Shaping a nanobody against a bacterial leucine-rich repeat protein

The target is a disease resistance R13L4/SHOC-2-like leucine-rich repeat (LRR) domain-containing protein from Flavobacteriaceae, and the sequence used may represent just one domain. The binder is a nanobody, numbered sequentially along its chain rather than by an antibody convention.

Target sequence: MRLLTFITALSITATATFAQVSQEEKDALTDLYITTNGENWVHTWDLNEPVKTWHGITVKDNNVVEINLLFNNLNGEIPTSVGNLEHLEKLELSFNKLSGEIPTTVGNLEDLKVFAVNGNQLEGVIPSSFGQLSNLEQLHLSSNSLEGTIPVAIGNLENLEVLNLFDNNLGGTIPYALVGSESLKKLVIAENEITNTEAFAEVLLFEKDVDNPAFKNPGTFAPAKTVIATETSDDEN

Starting nanobody: QVQLVESGGGLVQAEGSLRLSCLVSGDIFDFLDAGWYRQAPGKQREFVARITGQGRIRYADSVRGRFTISKDNSKKTLYLQMGSLQPEDTAVYYCRLEFYTEYWGQGTQVTVSS

Computed backbone of the complex, before any changes:
């Protein structure tokens, strides 16, 4: 009877006890590495090491929850597979050399709280799929070449506290729901082609104070005091 | 950590010129909004000049045509060329960089004598 033999063999085979990020999430991170020239980053990844050791990656409960690659010389396009990072809470890619469009698949990131791509070379439109991000608190898209309008769907983000669209090529008008938002604490739309910027220039400077009542009272679109009027129009030098 | 260090202030006669520099130390220099602000004794800090990431420049009306803002990314330095200085330009001048939060320098004194 060989019962003792089975017990001994079972003990030897039970050595792997830790979980890792899924292959799908690892593939999405690898796509980002490839499409943005990862070998030339300031702080690059060793793809042969566990994902939890990768620069700027935070893993929680075997899921990628944060990417922070601020000032890292990412050069290229954000891959559509970024939307496969289903548990992502923070995506920080500001101050890189990102080009192309923001992929519409960002709308798949249901847990996302912070999306930041300030100071890149991104073009195209703001995806209306950002309106699917019910947990989104901060959207930072400033100093890119984004065009088109502010999608109406963004105005329905009930947790949105910061919307920074400064210094793009956006046009059209501001969705009314953004004006009336009770969650919004900072709205920056200056240095665009939006026809209604005079009403917002004084509010934007005034709204650097998070206790500013203008966002808590949607009827306050009237121009503020002239003390900050230096931001009333596009720069003419 | 990001630190901003202003230099180039001093005492100058009316109609004189000064060039302020703001050296950004640390690995972070590319920015959304970089500018100069000033504060005279007993007054609130006021806007002077700004340059954006796309290169859009804006001046306060009181300095337009007399001051010129520029930057040199390779030297991590923001400049303010101040010409035709008047006694009312006397203030502590601060550089500012915004990047999620505001970063301010310690300031440099500019004094314009009549």
């Amino acid at each position: 009877m060989r019962l003792l033999t089975f017990i001994t063999a079972l003990s030897i085979t039970a050595t792997a006890t830790f979980a890792q990020v899924s292959q799908e999430e690892k593939d999405a991170l690898t796509d980002l590495y490839i499409t943005t020239n990862g070998e030339n980053w300031v702080h690059t990844w060793d793809l042969n090491e566990p994902v939890k050791t990768w620069h700027g990656i935070t893993v929680k409960d075997n899921n990628v929850v944060e990417i922070n690659l601020l000032f890292n010389n990412l050069n290229g396009e954000i891959p559509t597979s970024v939307g496969n990072l289903e548990h992502l809470e923070k995506l920080e890619l500001s101050f890189n050399k990102l080009s192309g469009e923001i992929p519409t698949t960002v709308g798949n990131l249901e847990d996302l709280k912070v999306f930041a791509v300030n100071g890149n070379q991104l073009e195209g439109v703001i995806p209306s799929s950002f309106g699917q991000l019910s947990n989104l608190e901060q959207l930072h898209l400033s100093s890119n070449s984004l065009e088109g309008t502010i999608p109406v769907a963004i105005g329905n983000l009930e947790n949105l506290e910061v919307l920074n669209l400064f210094d793009n090529n956006l046009g059209g008008t501001i969705p009314y729901a953004l004006v009336g938002s009770e969650s919004l604490k900072k709205l920056v739309i200056a240095e665009n082609e939006i026809t209604n910027t005079e009403a917002f220039a004084e509010v934007l400077l005034f709204e650097k104070d998070v206790d500013n009542p203008a966002f808590k009272n949607p009827g306050t679109f009237a121009p503020a005091k002239t003390v900050i009027a230096t931001e009333t129009s596009d720069d003419e030098n | 950590q990001v630190q901003l260090v202003e230099s180039g202030g001093g005492l100058v006669q009316a109609e004189g010129s000064l060039r302020l520099s703001c050296l950004v130390s640390g690995d972070i220099f590319d920015f959304l909004d970089a500018g100069w602000y000033r504060q005279a004794p007993g007054k609130q800090r006021e806007f002077v000049a700004r340059i954006t990431g796309q290169g859009r420049i804006r001046y306060a009306d009181s300095v337009r045509g007399r001051f010129t803002i520029s930057k040199d990314n390779s030297k991590k330095t923001l400049y303010l060329q101040m010409g035709s200085l008047q006694p009312e330009d006397t203030a502590v001048y601060y550089c500012r960089l915004e990047f999620y939060t505001e970063y301010w320098g310690q300031g440099t004194q500019v004094t314009v004598s009549s």

The target site has a hydrophobic patch formed by L70, F71 and F95, and a more polar region around N144, D167 and E191, with F166 alongside. The nanobody's CDR1 and CDR3 loops meet the patch, while CDR2 faces the polar region. All structures and binding effects here are computed estimates that would need experimental confirmation. Each design is compared with the parent sequence, the best one so far, which is initially the starting nanobody.

The first replacement, G53P in CDR2, pushes predicted binding sharply downward. In the parent, the backbone of G53 hydrogen-bonds to the target's D167, whereas the variant has no reliable binding pose. Proline lacks a backbone NH and restricts loop geometry, either of which could disrupt this bond.

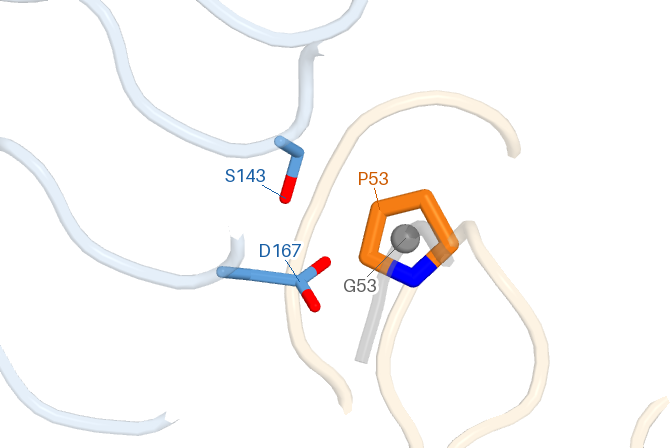
G53P near target S143 and D167, with the variant laid onto the parent's pose and the old side chain in gray, the new in orange and target residues in blue. Each close-up shows one of several predicted models, with close polar atoms joined by dashes; the text counts only contacts that most of the models share.

If R58L is tested, it should come out far behind the parent sequence. In CDR2, R58 forms a salt bridge with target E191 and rests against D234. Leucine offers these acidic residues no complementary charge, which probably explains why the variant cannot be placed with confidence.

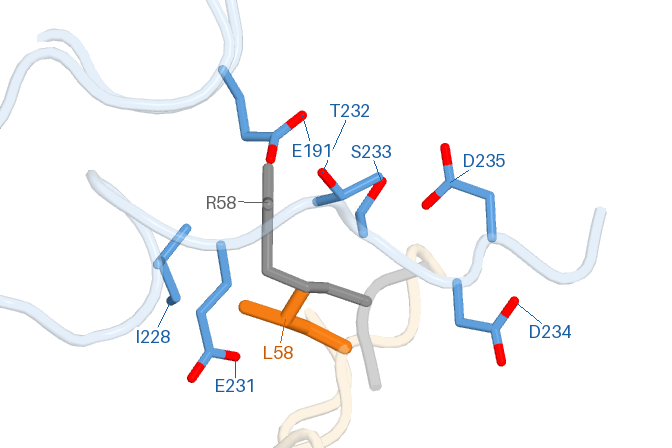
R58L with target residues including E191, E231 and D234.

Against the parent sequence, the design combining G53P, F99L and Y100M loses heavily on predicted affinity. In the parent's CDR3, F99 lies against target L70, F71 and F95, while Y100 contacts H140 and hydrogen-bonds to E92. No dependable pose emerges, but G53P has that effect alone, so the result says little about CDR3.

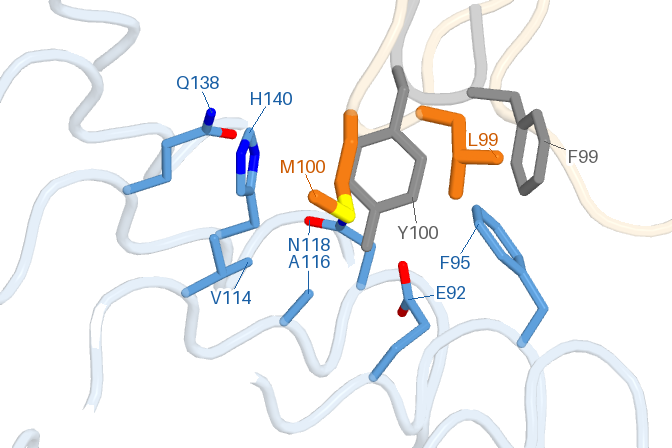
Y100M and F99L with target residues including E92, F95 and H140.

The variant carrying L32A, F99L and Y100M, modelled with the target, is seemingly a much weaker binder. L32 in CDR1 normally sits against target F95 and S142. Shortening it to alanine while removing both CDR3 rings may leave too little hydrophobic contact to define a pose, although no replacement can be blamed individually.

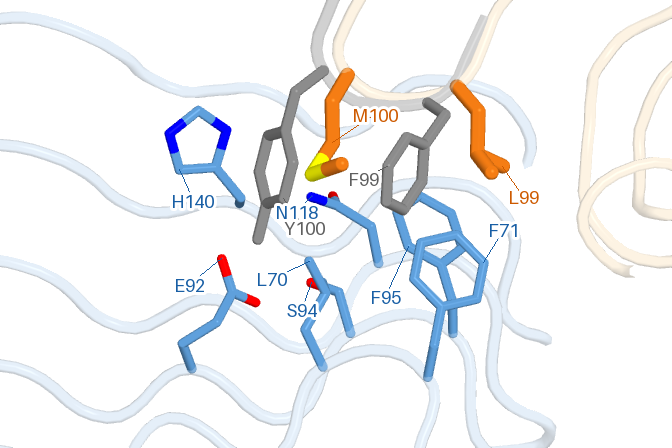
Y100M and F99L with target residues including L70, F71, E92 and F95.

With T52L, Q54H and R56Y, predicted affinity decreases greatly. In the parent, T52 and Q54 hydrogen-bond to target D167, and Q54 also bonds to the backbone of N144. R56 forms a salt bridge with D167 and hydrogen-bonds to N169 and the backbones of N168 and E191. The replacements remove a hydroxyl, an amide and a positive charge from this CDR2 network, plausibly accounting for the uncertain placement.

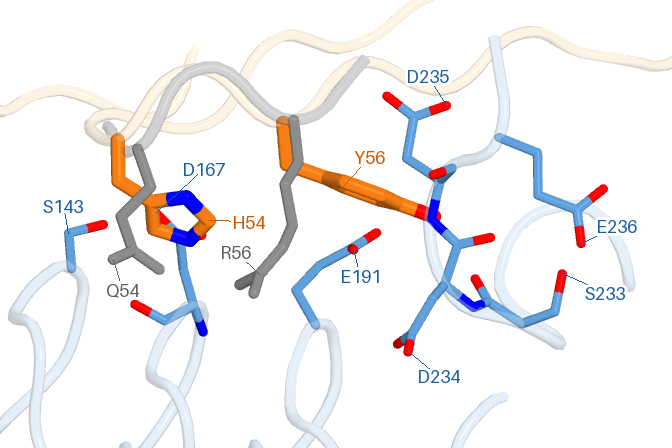
Q54H and R56Y near target S143, D167 and E191, with the variant laid onto the parent's pose.

If the binder is given Y100M alone, it is expected to bind about as well as before. Methionine gives up tyrosine's contacts with target E92 and H140 and settles against L70 and F95. As the pose shifts, binder Q54 gains a hydrogen bond to target S145, while binder F99 leaves L70. These gains and losses appear to balance, and the parent sequence is retained.

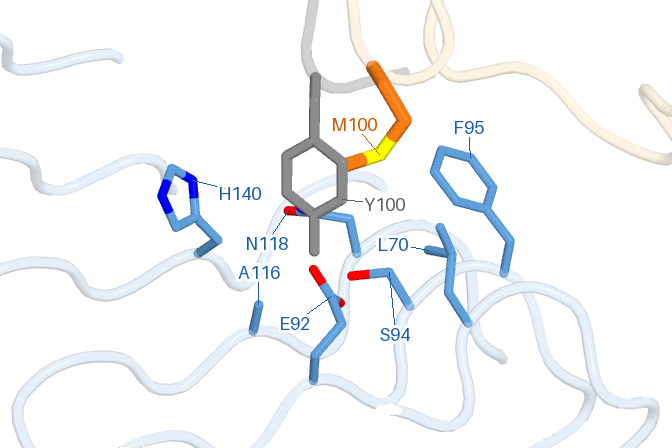
Y100M with target residues including L70, E92, F95 and H140.

Together, D27Y, G53R and Y100F drive predicted binding steeply downward. D27 in CDR1 only grazes target F71, and the Y100 hydroxyl seems dispensable given the methionine result. Suspicion for the unresolved pose therefore falls on G53R, which may crowd the backbone's approach to target D167, though its effect is not isolated.

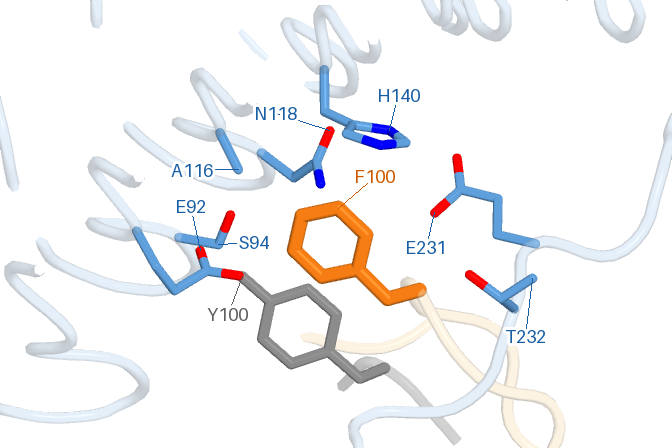
Y100F with target residues including E92, S94 and H140.

If D30T, I57L and F99L are tested together, the design should come out ahead of the parent sequence. In CDR1, D30 only brushes target F71, whereas T30 packs against F71 and F95 and hydrogen-bonds to the backbone of G119. Threonine, uncharged and carrying both a methyl and a hydroxyl, plausibly suits this aromatic edge better than aspartate. L99 keeps contact with F71 and F95 but not L70. In CDR2, L57 lightly touches target E236 and N237, where isoleucine has no persistent contact.

The pose also shifts: binder D27 reaches target V42, I28 reaches N73, and the L32 backbone bonds to S143, while Y100 loses its bond to E92. The credit cannot be divided among the replacements, and all three pass into the new parent sequence.

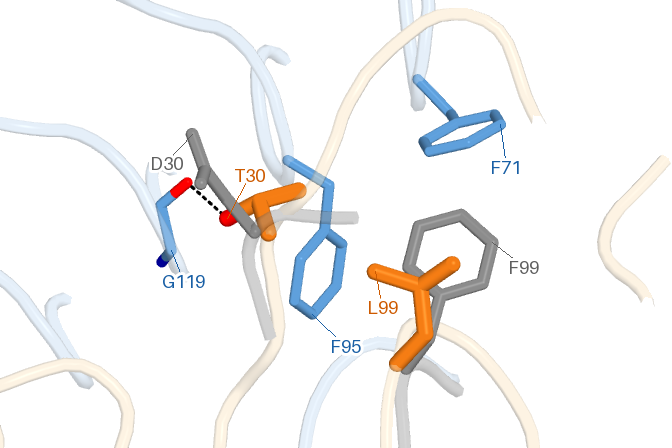
F99L and D30T near target F71, F95 and G119, with the old binder laid onto the new pose.

Against this parent, the variant with T30N, D33P and L57I loses badly on computed affinity and has no trustworthy pose. Asparagine may fit target F71 and F95 less well than threonine, and proline may distort the backbone at CDR1 position 33, where aspartate now only skims target F166. L57I merely restores the starting residue, making it a less likely cause.

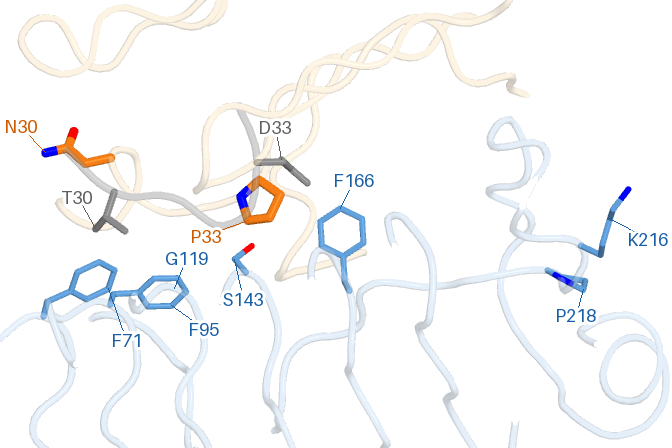
D33P and T30N with target residues including F71, F95, G119 and F166.

The design with Y59F, L99V and Y100N, modelled in complex, is seemingly little different as a binder. Position 59 has no lasting target contact in either form. V99 still meets target F71 and F95, and N100 touches F71 where tyrosine lies against L70 and F95. In the shifted pose, binder L32 gains target F166, but the contacts from D27 to V42, I28 to N73 and T30 to the G119 backbone are lost. These CDR3 positions appear to tolerate smaller residues, but the replacements are not kept.

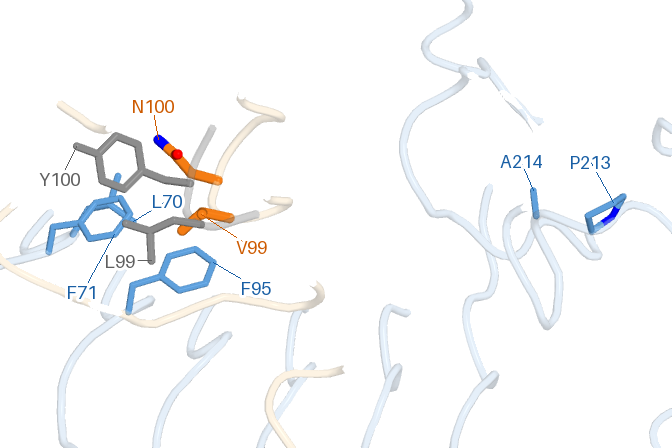
Y100N and L99V with target residues including L70, F71 and F95.

With Q54E, R56L and Y59F, computed affinity falls steeply. Q54E puts a negative charge beside target D167, while R56L removes the salt bridge to that same residue. Repulsion and lost hydrogen bonds are likelier explanations for the poorly defined complex than Y59F, which the previous design accommodates.

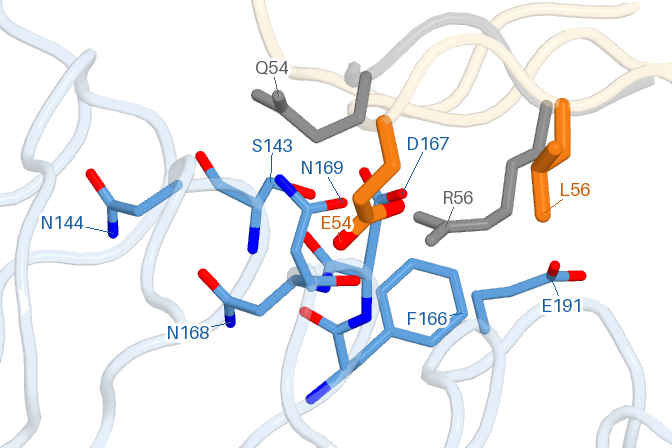
Q54E and R56L near target N144, D167 and E191, with the variant laid onto the parent's pose.

If the binder is given L32I, R50Y and T101I, it is predicted to bind far worse. R50 in CDR2 forms a salt bridge with target E191 that tyrosine cannot reproduce. Isoleucine's branching might also disturb the contacts of L32 with target F95 and S143, whereas T101 in CDR3 has no stable contact to lose. With no credible pose, these effects cannot be separated.

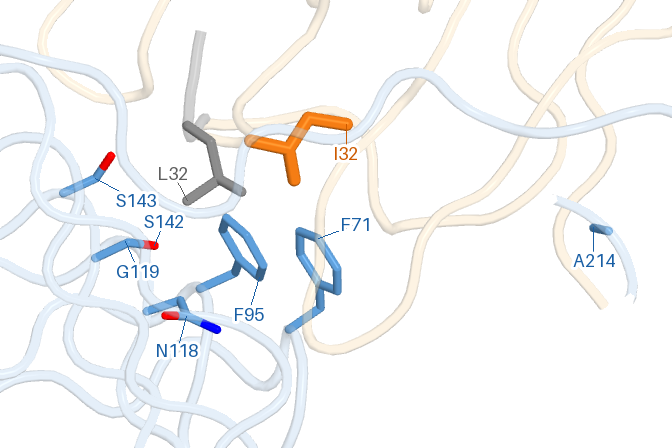
L32I with target residues including F71, F95 and S143.

On its own, R50F pulls predicted binding strongly downward. The salt bridge to target E191 is removed, and the model again finds no secure placement. Since both designs with an aromatic residue here fare poorly, the position probably needs arginine's charge, its flexible reach, or both.

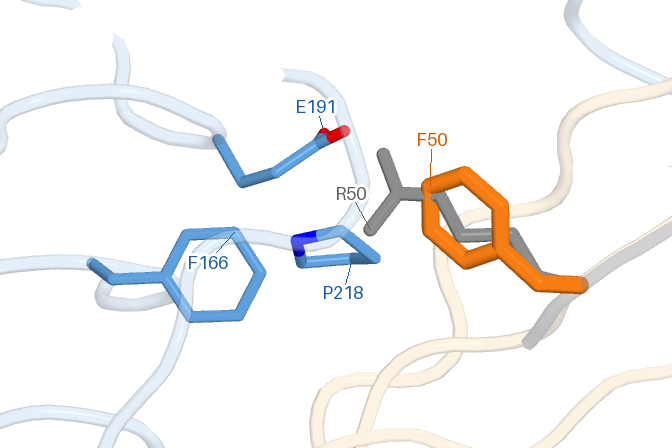
R50F near target F166, E191 and P218, with the variant laid onto the parent's pose.

If Q54Y is tested, it should fall well behind the parent sequence. Q54 nestles against target S143, N144 and D167, hydrogen-bonding to S145 and the N144 backbone and, through its own backbone, to D167. A bulky, rigid ring is unlikely to match this arrangement, and no convincing pose is found. The earlier histidine and glutamate designs, though they carry other replacements, are consistent with a preference for glutamine.

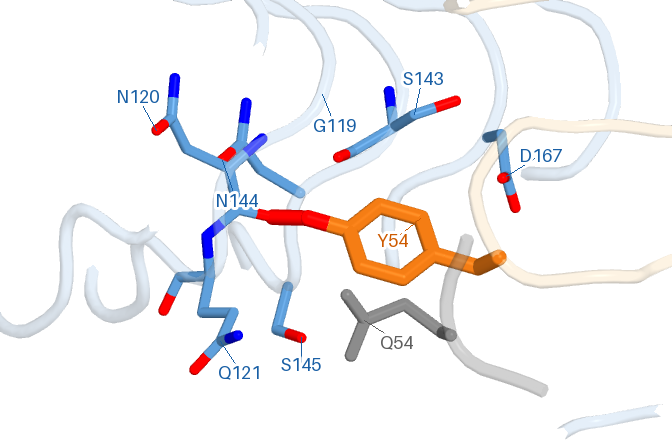
Q54Y with target residues including S143, N144, S145 and D167.

Against the parent sequence, T52V loses by a wide margin on predicted affinity. T52 lies against target D167 and E191 and hydrogen-bonds to D167. Valine has nearly the same shape but a methyl in place of the hydroxyl, so the absence of a reliable pose points to that hydrogen bond. Leucine, tried here earlier in combination, also lacks the hydroxyl.

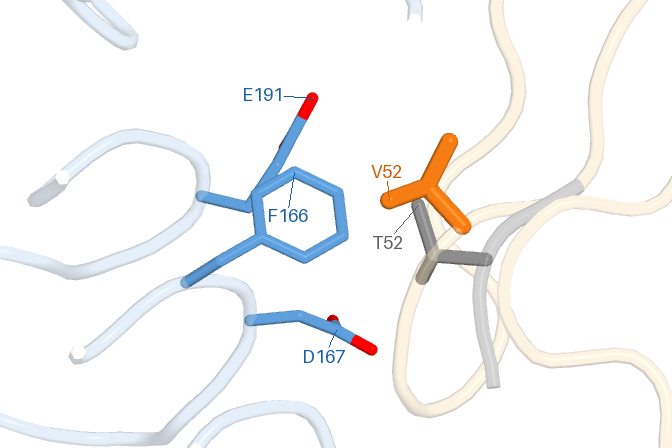
T52V near target F166, D167 and E191, with the variant laid onto the parent's pose.

The D33V variant, modelled with the target, is seemingly a stronger binder. Aspartate makes only glancing contact with target F166, whereas valine packs against the ring. A small hydrophobic side chain probably suits this surface, and removing a negative charge near an acidic region may help too. The pose shifts and binder L32 loses its backbone bond to target S143, but the net effect is favorable and D33V is kept.

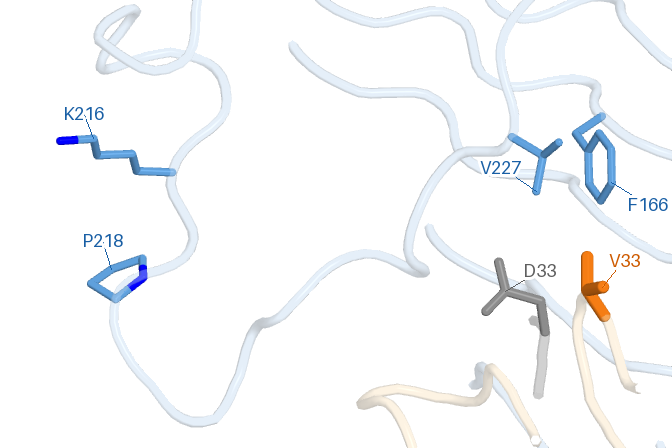
D33V with target F166, K216, P218 and V227.

This design, carrying D30T, D33V, I57L and F99L, is the best overall. It is predicted to bind much better than the starting nanobody, although its modelled interface is only moderately certain.

Final nanobody: QVQLVESGGGLVQAEGSLRLSCLVSGDIFTFLVAGWYRQAPGKQREFVARITGQGRLRYADSVRGRFTISKDNSKKTLYLQMGSLQPEDTAVYYCRLELYTEYWGQGTQVTVSS

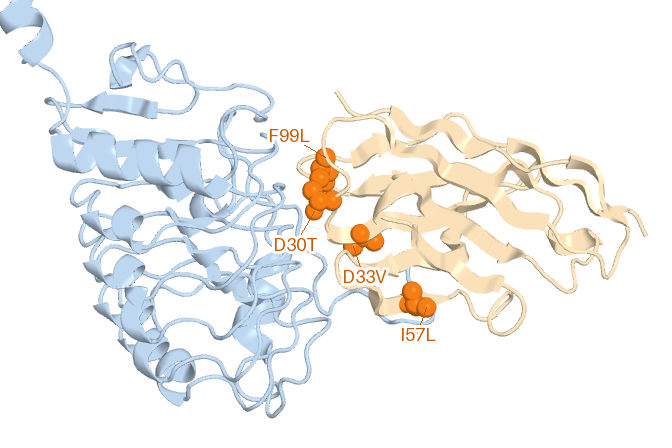
The whole final complex, with the target pale blue, the binder pale orange and side chains that differ from the start as orange spheres.

The predictions favor a binder that preserves a precise polar CDR2 against target D167 and E191. This means arginine at binder positions 50, 56 and 58, a threonine hydroxyl at 52, glycine at 53 and glutamine at 54, although the evidence for R56 comes from its contacts and from combined replacements. Hydrophobic or aromatic substitutes for these polar residues, proline at 53, and probably added negative charge are best avoided.

Against the target's aromatic residues, the predictions favor compact, uncharged side chains: valine at binder position 33 for F166 and, less certainly, threonine at 30 for F95 and the G119 backbone. Binder I28 and L32 add contact with target F71 and F95, respectively, and are worth retaining. CDR3 allows more freedom, since position 99 accepts hydrophobic residues of several sizes and position 100 need not be aromatic.